A site that mixes greasy and charged groups poses an awkward problem: a binder must cover the nonpolar surface without stranding polar atoms that were content in water. The site here, on a gammaproteobacterial peroxiredoxin, was such a mixture, with tryptophans and prolines alongside a lysine, an aspartate and a glutamine. The binder was an antibody Fv. Every structure and binding outcome below came from prediction, and none from measurement.

Target: MSTTNGNRYLFVITSFDREPDRTAAPLVLANNALAAGADVLVWLTHDGVELVRNEAVAAVKPPSFPSFGELLENYRSNGGRIGVCPPCGKSHGLTDADLSANATWMGAQALLAEMEGRQSLSF

Starting design: VH: EVQLLESGGGLVQPGGSLRLSCAVSGITLSNYDMNWVRQAPGKGLEWIGIIYSNGKTDYATWAKGRFTISRDNSKNTVYLQMNSLRAEDTAVYYCARDDLYNLSFANFDLWGQGTLVTVSS VL: DIQMTQSPSSVSASVGDRVTITCQSSPSISSYFVSWYQQKPGKAPKLLIYEAKYLASGVPSRFSGSGSGTDFTLTISSLQPEDFATYYCGGYTISSNVLTFGGGTKVEIK

The predicted pose of the binder on its target:
């Protein structure tokens, strides 16, 4: 059962490690929403696209939050989905190899289709 | 009205060089990524390369080293420098704009009319 | 570089017919990077479909696209006189930053 509580969320993350709590908070919320049985999409844009780089996330541990690596691994292992802004990813030097199995390139039309029936929070 | 207009085509001998221009009107070139595509007579489309808005470039493997794309934003113009030309480079050369408004790229929503380059031995 | 193998190379059809054109990539590519173009004789190509399935601005709804992985399809549901043209698929990957076109499919009046 993929949508056990009926809630559907979108978390837009725009930052990486310049303001690490701005990035960590939506990752914590996304994990908690998954644990509650919601359908969750995290969409990465701007500097947030750096979250798909495994080495980069392993190094970031904000005070009073789990590390980015820990948050992202828990998210992936519990079936969380990631969409990546393609022009932002390209400008940051991302390649297809950086995208884990739970991540896909997701431009405007795909994102707008996913937004139907979702509550959205942007960070 | 937005237009792309290629020029500079013509007859050139093998081993020669030629510079093509793509004059852009109706938009500010510095906001866009621009591509060159060619089509030999009676044949299909072949991508040459791209120049990004920040001036970086990428090329098809076969074009690297012989073809160079540049831009002059003050003249609203993109260039294709072709060196060491061969008979197989005979084609119509198009410039094309990448569509950026869909958070996407590699989708060419605007093309010029093309300019013919003939490499004749 | 990726390969885009387009078939058929030509199709002869009547006005009103359903026409299907296929494009096969090697290796598999994201449908996000698949596009379709129409080209009439003596003219530049025109974008029809982007991201495998979305219509470009001004393209009639009789055109549709589908597919994922290695197999992609352009369909014209009811062929019109203005649809006689050559059609090309395009495939791109971020890893190589190379765009590859298929060999083209000429749609001719029967």
């Amino acid at each position: 059962m993929s949508t056990t509580n009926g809630n559907r969320y979108l978390f837009v993350i725009t930052s990486f490690d310049r303001e690490p709590d701005r990035t960590a908070a939506p990752l914590v919320l996304a994990n908690n929403a998954l644990a509650a049985g919601a359908d969750v999409l995290v969409w990465l844009t701007h500097d947030g696209v750096e979250l798909v780089r495994n080495e980069a996330v392993a190094a970031v541990k904000p005070p009073s939050f789990p590390s980015f690596g820990e948050l992202l691994e828990n998210y992936r292992s519990n079936g969380g989905r990631i969409g990546v802004c393609p022009p932002c990813g390209k400008s940051h030097g991302l390649t297809d190899a950086d995208l884990s199995a739970n991540a896909t390139w997701m431009g405007a039309q795909a994102l707008l289709a996913e937004m139907e029936g979702r509550q959205s929070l942007s960070f | 009205e937005v237009q792309l207009l290629e020029s500079g085509g013509g007859l050139v001998q093998p081993g020669g060089s030629l510079r093509l221009s793509c004059a852009v009107s109706g938009i500010t070139l510095s906001n866009y990524d621009m591509n060159w595509v060619r089509q030999a007579p009676g044949k299909g489309l072949e991508w040459i390369g791209i120049i990004y808005s920040n001036g970086k470039t990428d090329y098809a493997t076969w074009a690297k080293g012989r073809f160079t794309i540049s831009r002059d934003n003050s003249k609203n113009t993109v260039y294709l420098q072709m060196n060491s030309l061969r008979a197989e480079d005979t084609a119509v050369y198009y410039c094309a704009r990448d569509d950026l408004y869909n958070l996407s790229f590699a989708n060419f929503d605007l093309w010029g009319q093309g300019t013919l380059v003939t490499v004749s031995s | 570089d990726i390969q885009m193998t387009q078939s058929p190379s030509s199709v002869s059809a009547s006005v009103g017919d359903r026409v299907t054109i296929t494009c096969q990539s090697s290796p598999s590519i994201s449908s996000y990077f698949v596009s379709w173009y129409q080209q009439k004789p003596g003219k530049a190509p025109k974008l029809l479909i982007y991201e495998a399935k979305y219509l470009a601005s001004g393209v009639p709804s009789r055109f549709s696209g589908s597919g994922s992985g290695t197999d992609f399809t352009l369909t014209i549901s009811s062929l019109q006189p203005e649809d006689f043209a050559t059609y090309y698929c395009g495939g791109y990957t971020i890893s190589s930053n190379v765009l590859t076109f298929g060999g083209g499919t000429k749609v001719e009046i029967k």

Numbering is sequential along each chain rather than by an antibody convention. Binder residues are labelled heavy-chain or light-chain, and unlabelled residues belong to the target. Each step mutated the baseline, the best design up to that point.

## Step 1: light-chain Tyr54

The predicted effect of light-chain Y54V on binding, judged against the starting design, was a reduction. The mutation replaced a broad aromatic ring in CDR-L2 with a short branched side chain. Neither design could be placed reliably on the target, so no contacts explained the difference. The tyrosine stayed.

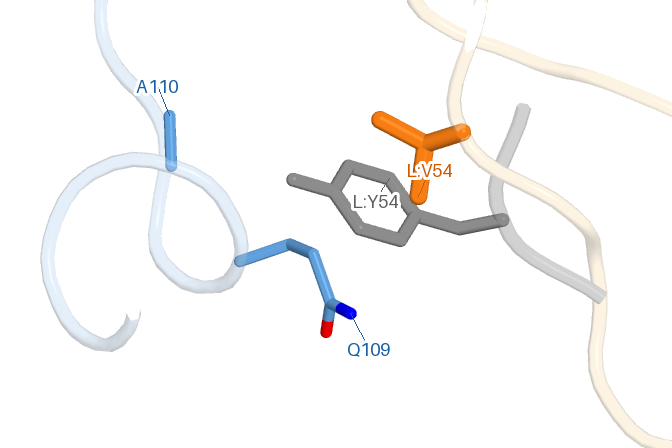
Light-chain Y54V near Gln109 and Ala110, with the old side chain gray, the new one orange and the target's residues blue. These views use one predicted model apiece and draw its polar contacts as dashes; the text counts only contacts that most of the models share.

## Step 2: heavy-chain Phe105

With heavy-chain F105L in place, predicted binding was stronger than for the baseline. The model now settled on a definite arrangement, with this CDR-H3 leucine against Pro86, Pro87 and Lys90. Proline rings and the stem of a lysine offer hydrocarbon surface, which a flexible leucine may have fitted more easily than a rigid ring. The mutation was kept.

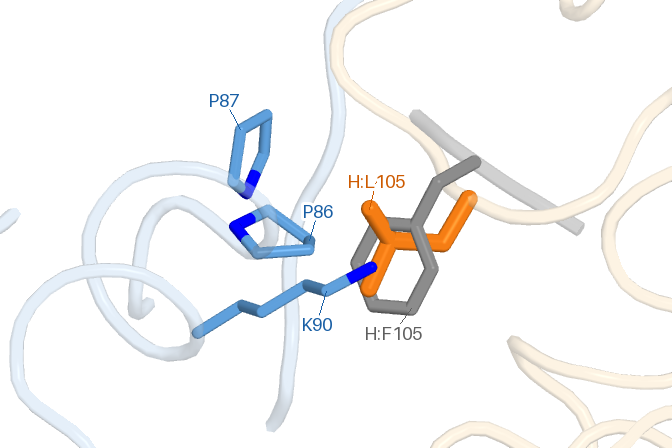
Heavy-chain F105L beside Pro86, Pro87 and Lys90.

## Step 3: light-chain Ser95

Light-chain S95Y was expected to make an inferior binder. The CDR-L3 serine had rested against Thr95, whereas the tyrosine variant had no dependable placement. The large ring perhaps lacked room beside that target loop, and the baseline stood.

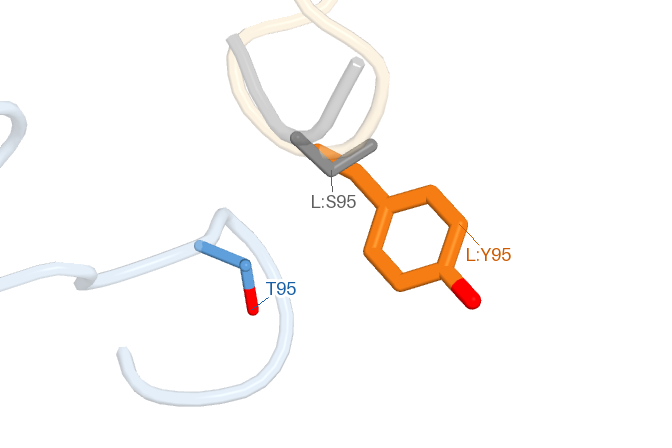
Light-chain S95Y next to Thr95.

## Step 4: light-chain Asn97

For the light-chain N97K variant, computed binding was far weaker than the baseline's. The asparagine, in CDR-L3, had only grazed Lys90, yet replacing it left the complex uncertain. Repulsion between the new positive charge and Lys90 was a plausible cause. The mutation was dropped.

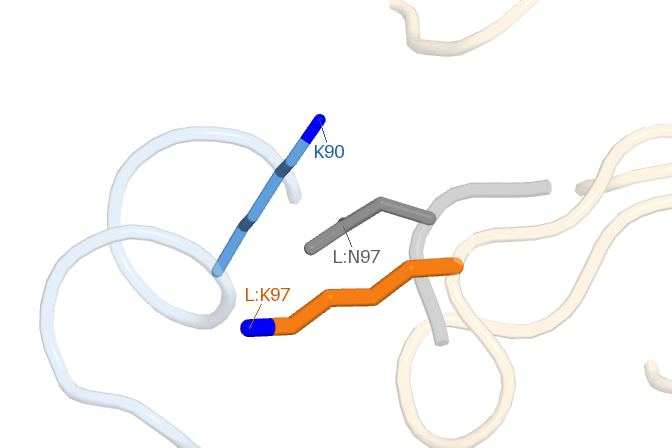
Light-chain N97K near Lys90.

## Step 5: heavy-chain Tyr52, Asn102 and Leu103

After heavy-chain Y52A/N102D/L103P, the binder was predicted to hold the target far more loosely. In the baseline, heavy-chain Tyr52 of CDR-H2 lay along Lys90 and hydrogen-bonded to it. In CDR-H3, heavy-chain Asn102 bonded backbone to backbone with Ala108, and heavy-chain Leu103 covered Trp43, Pro87, Gly107 and Ala108.

The variant had no reliable arrangement. Removing a ring, adding a charge and constraining the loop with proline could each have hurt, and none was kept.

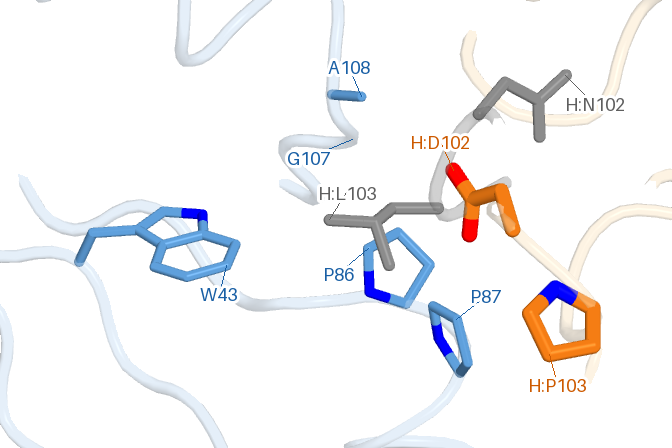
Heavy-chain L103P and N102D, laid onto the earlier design's pose, with Trp43, Pro86, Pro87, Gly107 and Ala108.

## Step 6: heavy-chain Asn102, light-chain Tyr32 and Ser95

Heavy-chain N102L with light-chain Y32S/S95N brought a large predicted improvement. Heavy-chain Leu102 preserved the bond to Ala108, which used only backbone atoms. In CDR-L1, light-chain Ser32 touched Trp105 as the tyrosine had, but also hydrogen-bonded to its backbone. Light-chain Asn95 met Asp96 and bonded to its backbone, where the serine had touched Thr95.

Elsewhere, light-chain Phe33 reached Pro86 and light-chain Glu51 bonded to the Gly107 backbone. Compact polar groups seemed to suit the target's exposed main chain, although no mutation could be credited individually. All three were carried forward.

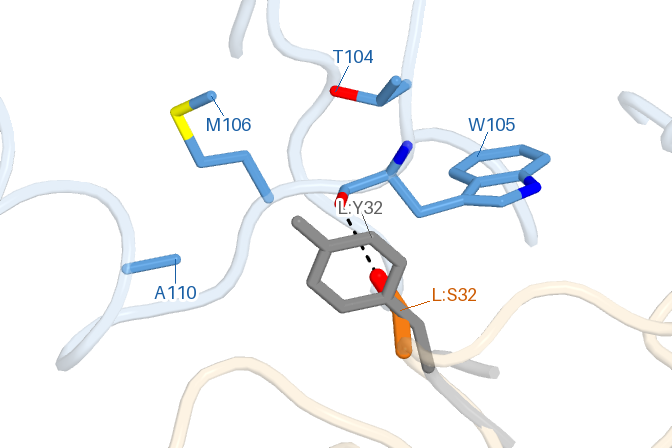
Light-chain Y32S with Thr104, Trp105, Met106 and Ala110.

## Step 7: light-chain Ile94

With light-chain I94S in place, modelled binding was weaker than for the baseline. The CDR-L3 isoleucine had nestled against Lys90, Thr95 and Trp105. Serine instead hydrogen-bonded to the side chain and backbone of Asp96, while light-chain Thr93 gained a bond to Asp96 and light-chain Asn97 to Lys90.

Hydrogen bonds to the target largely replace bonds to water, so these probably could not repay the lost hydrophobic burial. The isoleucine stayed.

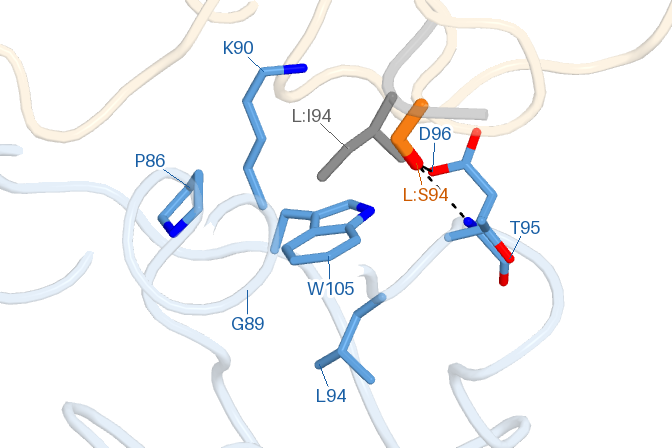
Light-chain I94S among target residues including Lys90, Thr95, Asp96 and Trp105.

## Step 8: heavy-chain Leu100 and Leu105, light-chain Ser32

With heavy-chain L100V/L105F and light-chain S32G installed, the design was predicted to be an inferior binder. Heavy-chain position 100 made no lasting contact either way, and heavy-chain Phe105 met the same residues as the leucine. Light-chain Gly32, however, gave up the serine's hold on Trp105.

Heavy-chain Leu103 also left Trp43 and light-chain Glu51 lost its Gly107 bond, though light-chain Asn97 bonded to Lys90. These losses may have outweighed the gain, and the set was discarded.

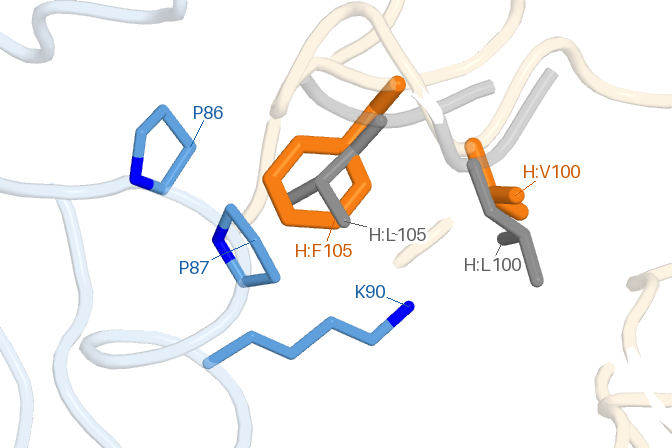
Heavy-chain L105F and L100V, with Pro86, Pro87 and Lys90.

## Step 9: light-chain Phe33, Glu51 and Asn95

The light-chain F33S/E51T/N95T variant had far weaker predicted binding than the baseline and could not be positioned with confidence. It replaced the CDR-L1 ring touching Pro86 and Trp105, the CDR-L2 glutamate bonded to Gly107, and the asparagine bonded to Asp96. Disturbing all three loops together was probably too much, but the blame could not be apportioned. The baseline remained.

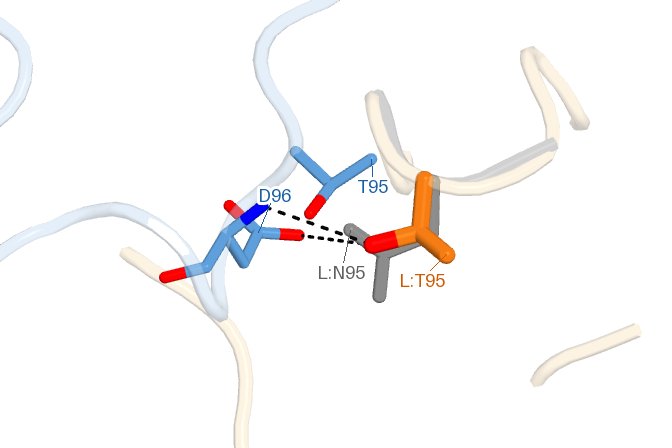
Light-chain N95T beside Thr95 and Asp96.

## Step 10: light-chain Ala56

After light-chain A56Q, the modelled binder held on about as tightly as the baseline. Neither side chain at this CDR-L2 position engaged the target consistently, so the glutamine presumably stayed in solvent. It was not adopted.

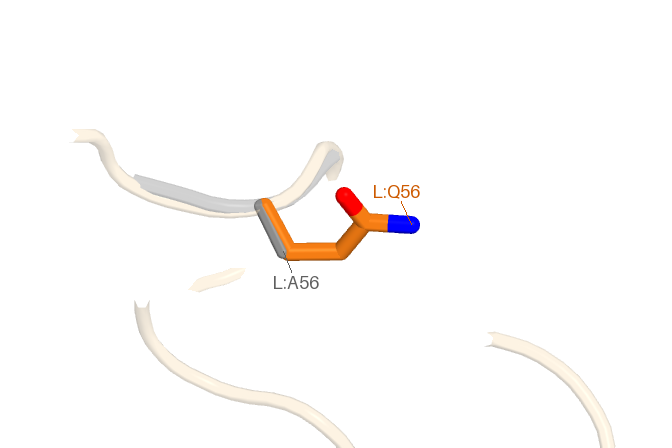
Light-chain A56Q, with no target residue close enough to draw.

## Step 11: light-chain Tyr50

The computed effect of light-chain Y50T was an improvement. This framework tyrosine had leaned on Gln109, whereas threonine hydrogen-bonded to it. Heavy-chain Leu102 now also touched Gln109, and light-chain Glu51 settled against Gly107 and bonded to the Gln109 backbone. Removing the ring apparently let neighbouring residues close in while leaving a hydroxyl for the glutamine's amide. This became the baseline.

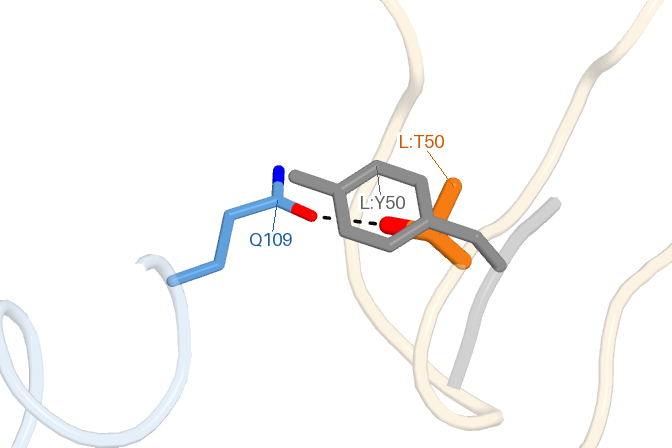
Light-chain Y50T beside Gln109.

## Step 12: light-chain Ser32

With light-chain S32R in place, predicted binding was far weaker. Arginine touched Trp105 as serine did, although the serine's earlier backbone bond was not evident in this baseline. Light-chain Ser30 lost Trp105 and light-chain Glu51 lost Gly107, while light-chain Asn97 bonded to Lys90. The long, charged side chain may have displaced its neighbours. Serine was retained.

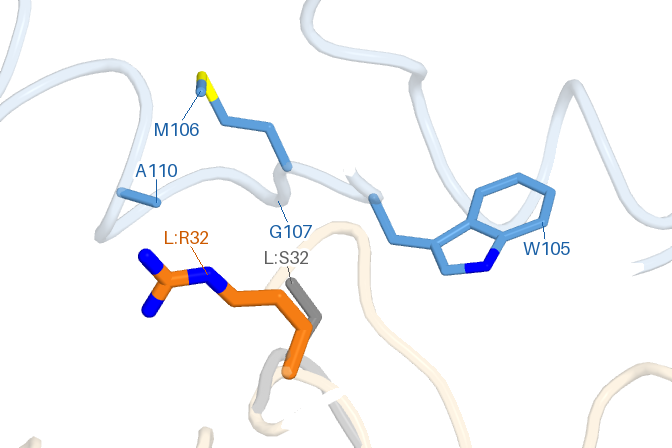
Light-chain S32R with Trp105, Met106, Gly107 and Ala110.

## Step 13: heavy-chain Leu105

Heavy-chain L105V was expected to yield an inferior binder. Leucine had spanned Pro86, Pro87 and Lys90, but valine only brushed Lys90, and light-chain Ser30 slipped off Trp105. Valine seemed too short to reach the prolines. Leucine stayed, having now outperformed both a larger and a smaller hydrophobic residue.

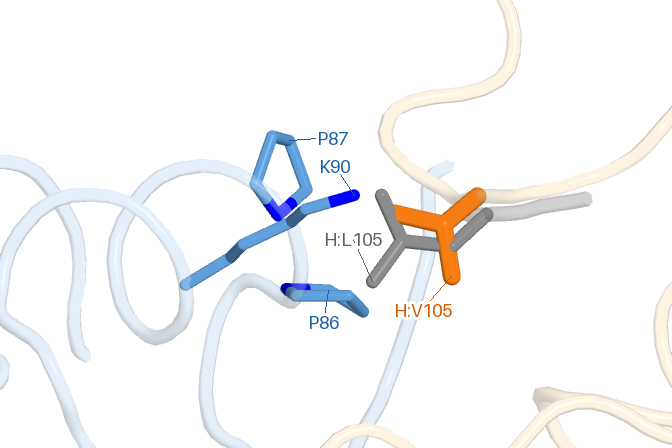
Heavy-chain L105V beside Pro86, Pro87 and Lys90.

## Step 14: light-chain Ala56

Light-chain A56Q, tried on the newer baseline, gave predicted binding on par with it. Unlike alanine, the glutamine skimmed Gln109, while light-chain Glu51 lost its bond to that residue's backbone. Neither change seemed to matter much, and alanine was kept.

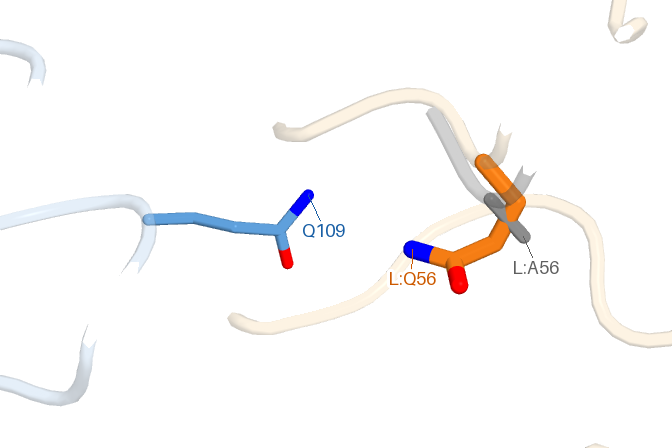
Light-chain A56Q near Gln109.

## Step 15: heavy-chain Tyr52 and Leu103, light-chain Asn95

After heavy-chain Y52A/L103E and light-chain N95S, the predicted grip on the target was far looser. Heavy-chain Ala52 no longer reached Lys90. Heavy-chain Glu103 kept Pro87 and Ala108 and met Cys85, but lost Trp43 and Gly107. Light-chain Ser95 still hydrogen-bonded to Asp96, though without the asparagine's snug contact.

Light-chain Ile94 traded contact with Thr95 for a backbone bond to Asp96, light-chain Asn97 replaced light-chain Tyr92 in bonding to Lys90, and light-chain Ser30 left Trp105. Putting a carboxylate on a greasy patch and uncovering Lys90 were likely costs, though neither was isolated. The set was rejected.

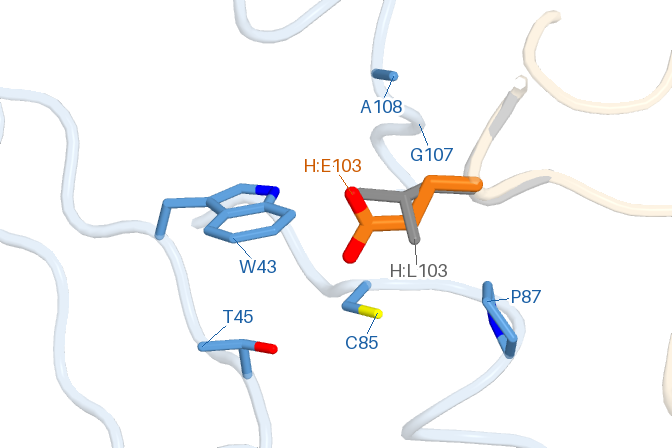
Heavy-chain L103E among target residues including Trp43, Cys85, Pro87, Gly107 and Ala108.

## Step 16: heavy-chain Ser53 and Asp98, light-chain Glu51

Heavy-chain S53R/D98E with light-chain E51D improved predicted binding. Neither heavy-chain position, in CDR-H2 and CDR-H3 respectively, made persistent target contact before or after. Light-chain Asp51 only grazed Gly107, giving up the glutamate's bonds to the Gly107 and Gln109 backbone. Light-chain Ser30, Phe33 and Tyr54 lost contact with Trp105, Pro86 and Ala113, respectively. The contacts did not explain the gain, but all three mutations were kept.

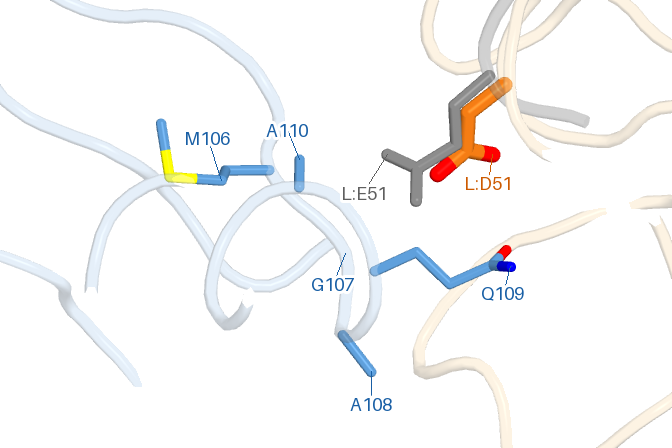
Light-chain E51D beside the target stretch from Met106 to Ala110.

## What the predictions favored

Step 16 gave the best design, with a confidently modelled interface and far better predicted binding than the start. It carried heavy-chain S53R/D98E/N102L/F105L and light-chain Y32S/Y50T/E51D/S95N.

Final design: VH: EVQLLESGGGLVQPGGSLRLSCAVSGITLSNYDMNWVRQAPGKGLEWIGIIYRNGKTDYATWAKGRFTISRDNSKNTVYLQMNSLRAEDTAVYYCAREDLYLLSLANFDLWGQGTLVTVSS VL: DIQMTQSPSSVSASVGDRVTITCQSSPSISSSFVSWYQQKPGKAPKLLITDAKYLASGVPSRFSGSGSGTDFTLTISSLQPEDFATYYCGGYTINSNVLTFGGGTKVEIK

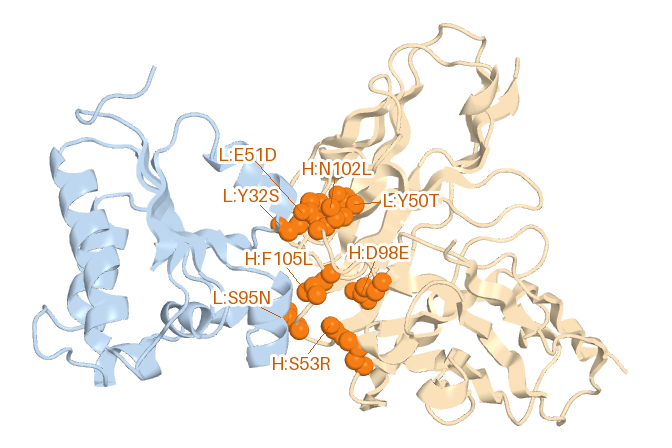
The final complex, with the target pale blue, the binder pale orange and the side chains that differ from the start as orange spheres.

The predictions favored a hydrophobic centre: heavy-chain Leu105 over Pro86 and Pro87, heavy-chain Leu103 toward Trp43, and light-chain Ile94 and Phe33 against Trp105. Heavy-chain Tyr52 and light-chain Tyr92 offered Lys90 hydrogen bonds, and light-chain Tyr54 covered Gln109 and Ala110. Of these, only heavy-chain position 105 and light-chain positions 54 and 94 were tested alone.

Around that centre, the models preferred compact, neutral polar groups: light-chain Ser32 at the Trp105 backbone, light-chain Asn95 at Asp96 and light-chain Thr50 at Gln109. Heavy-chain position 102 held Ala108 through its backbone.

They disfavored positive charge at light-chain positions 32 and 97, a bulky ring at light-chain position 95, and shortening the central hydrophobic side chains, even when new hydrogen bonds appeared in exchange.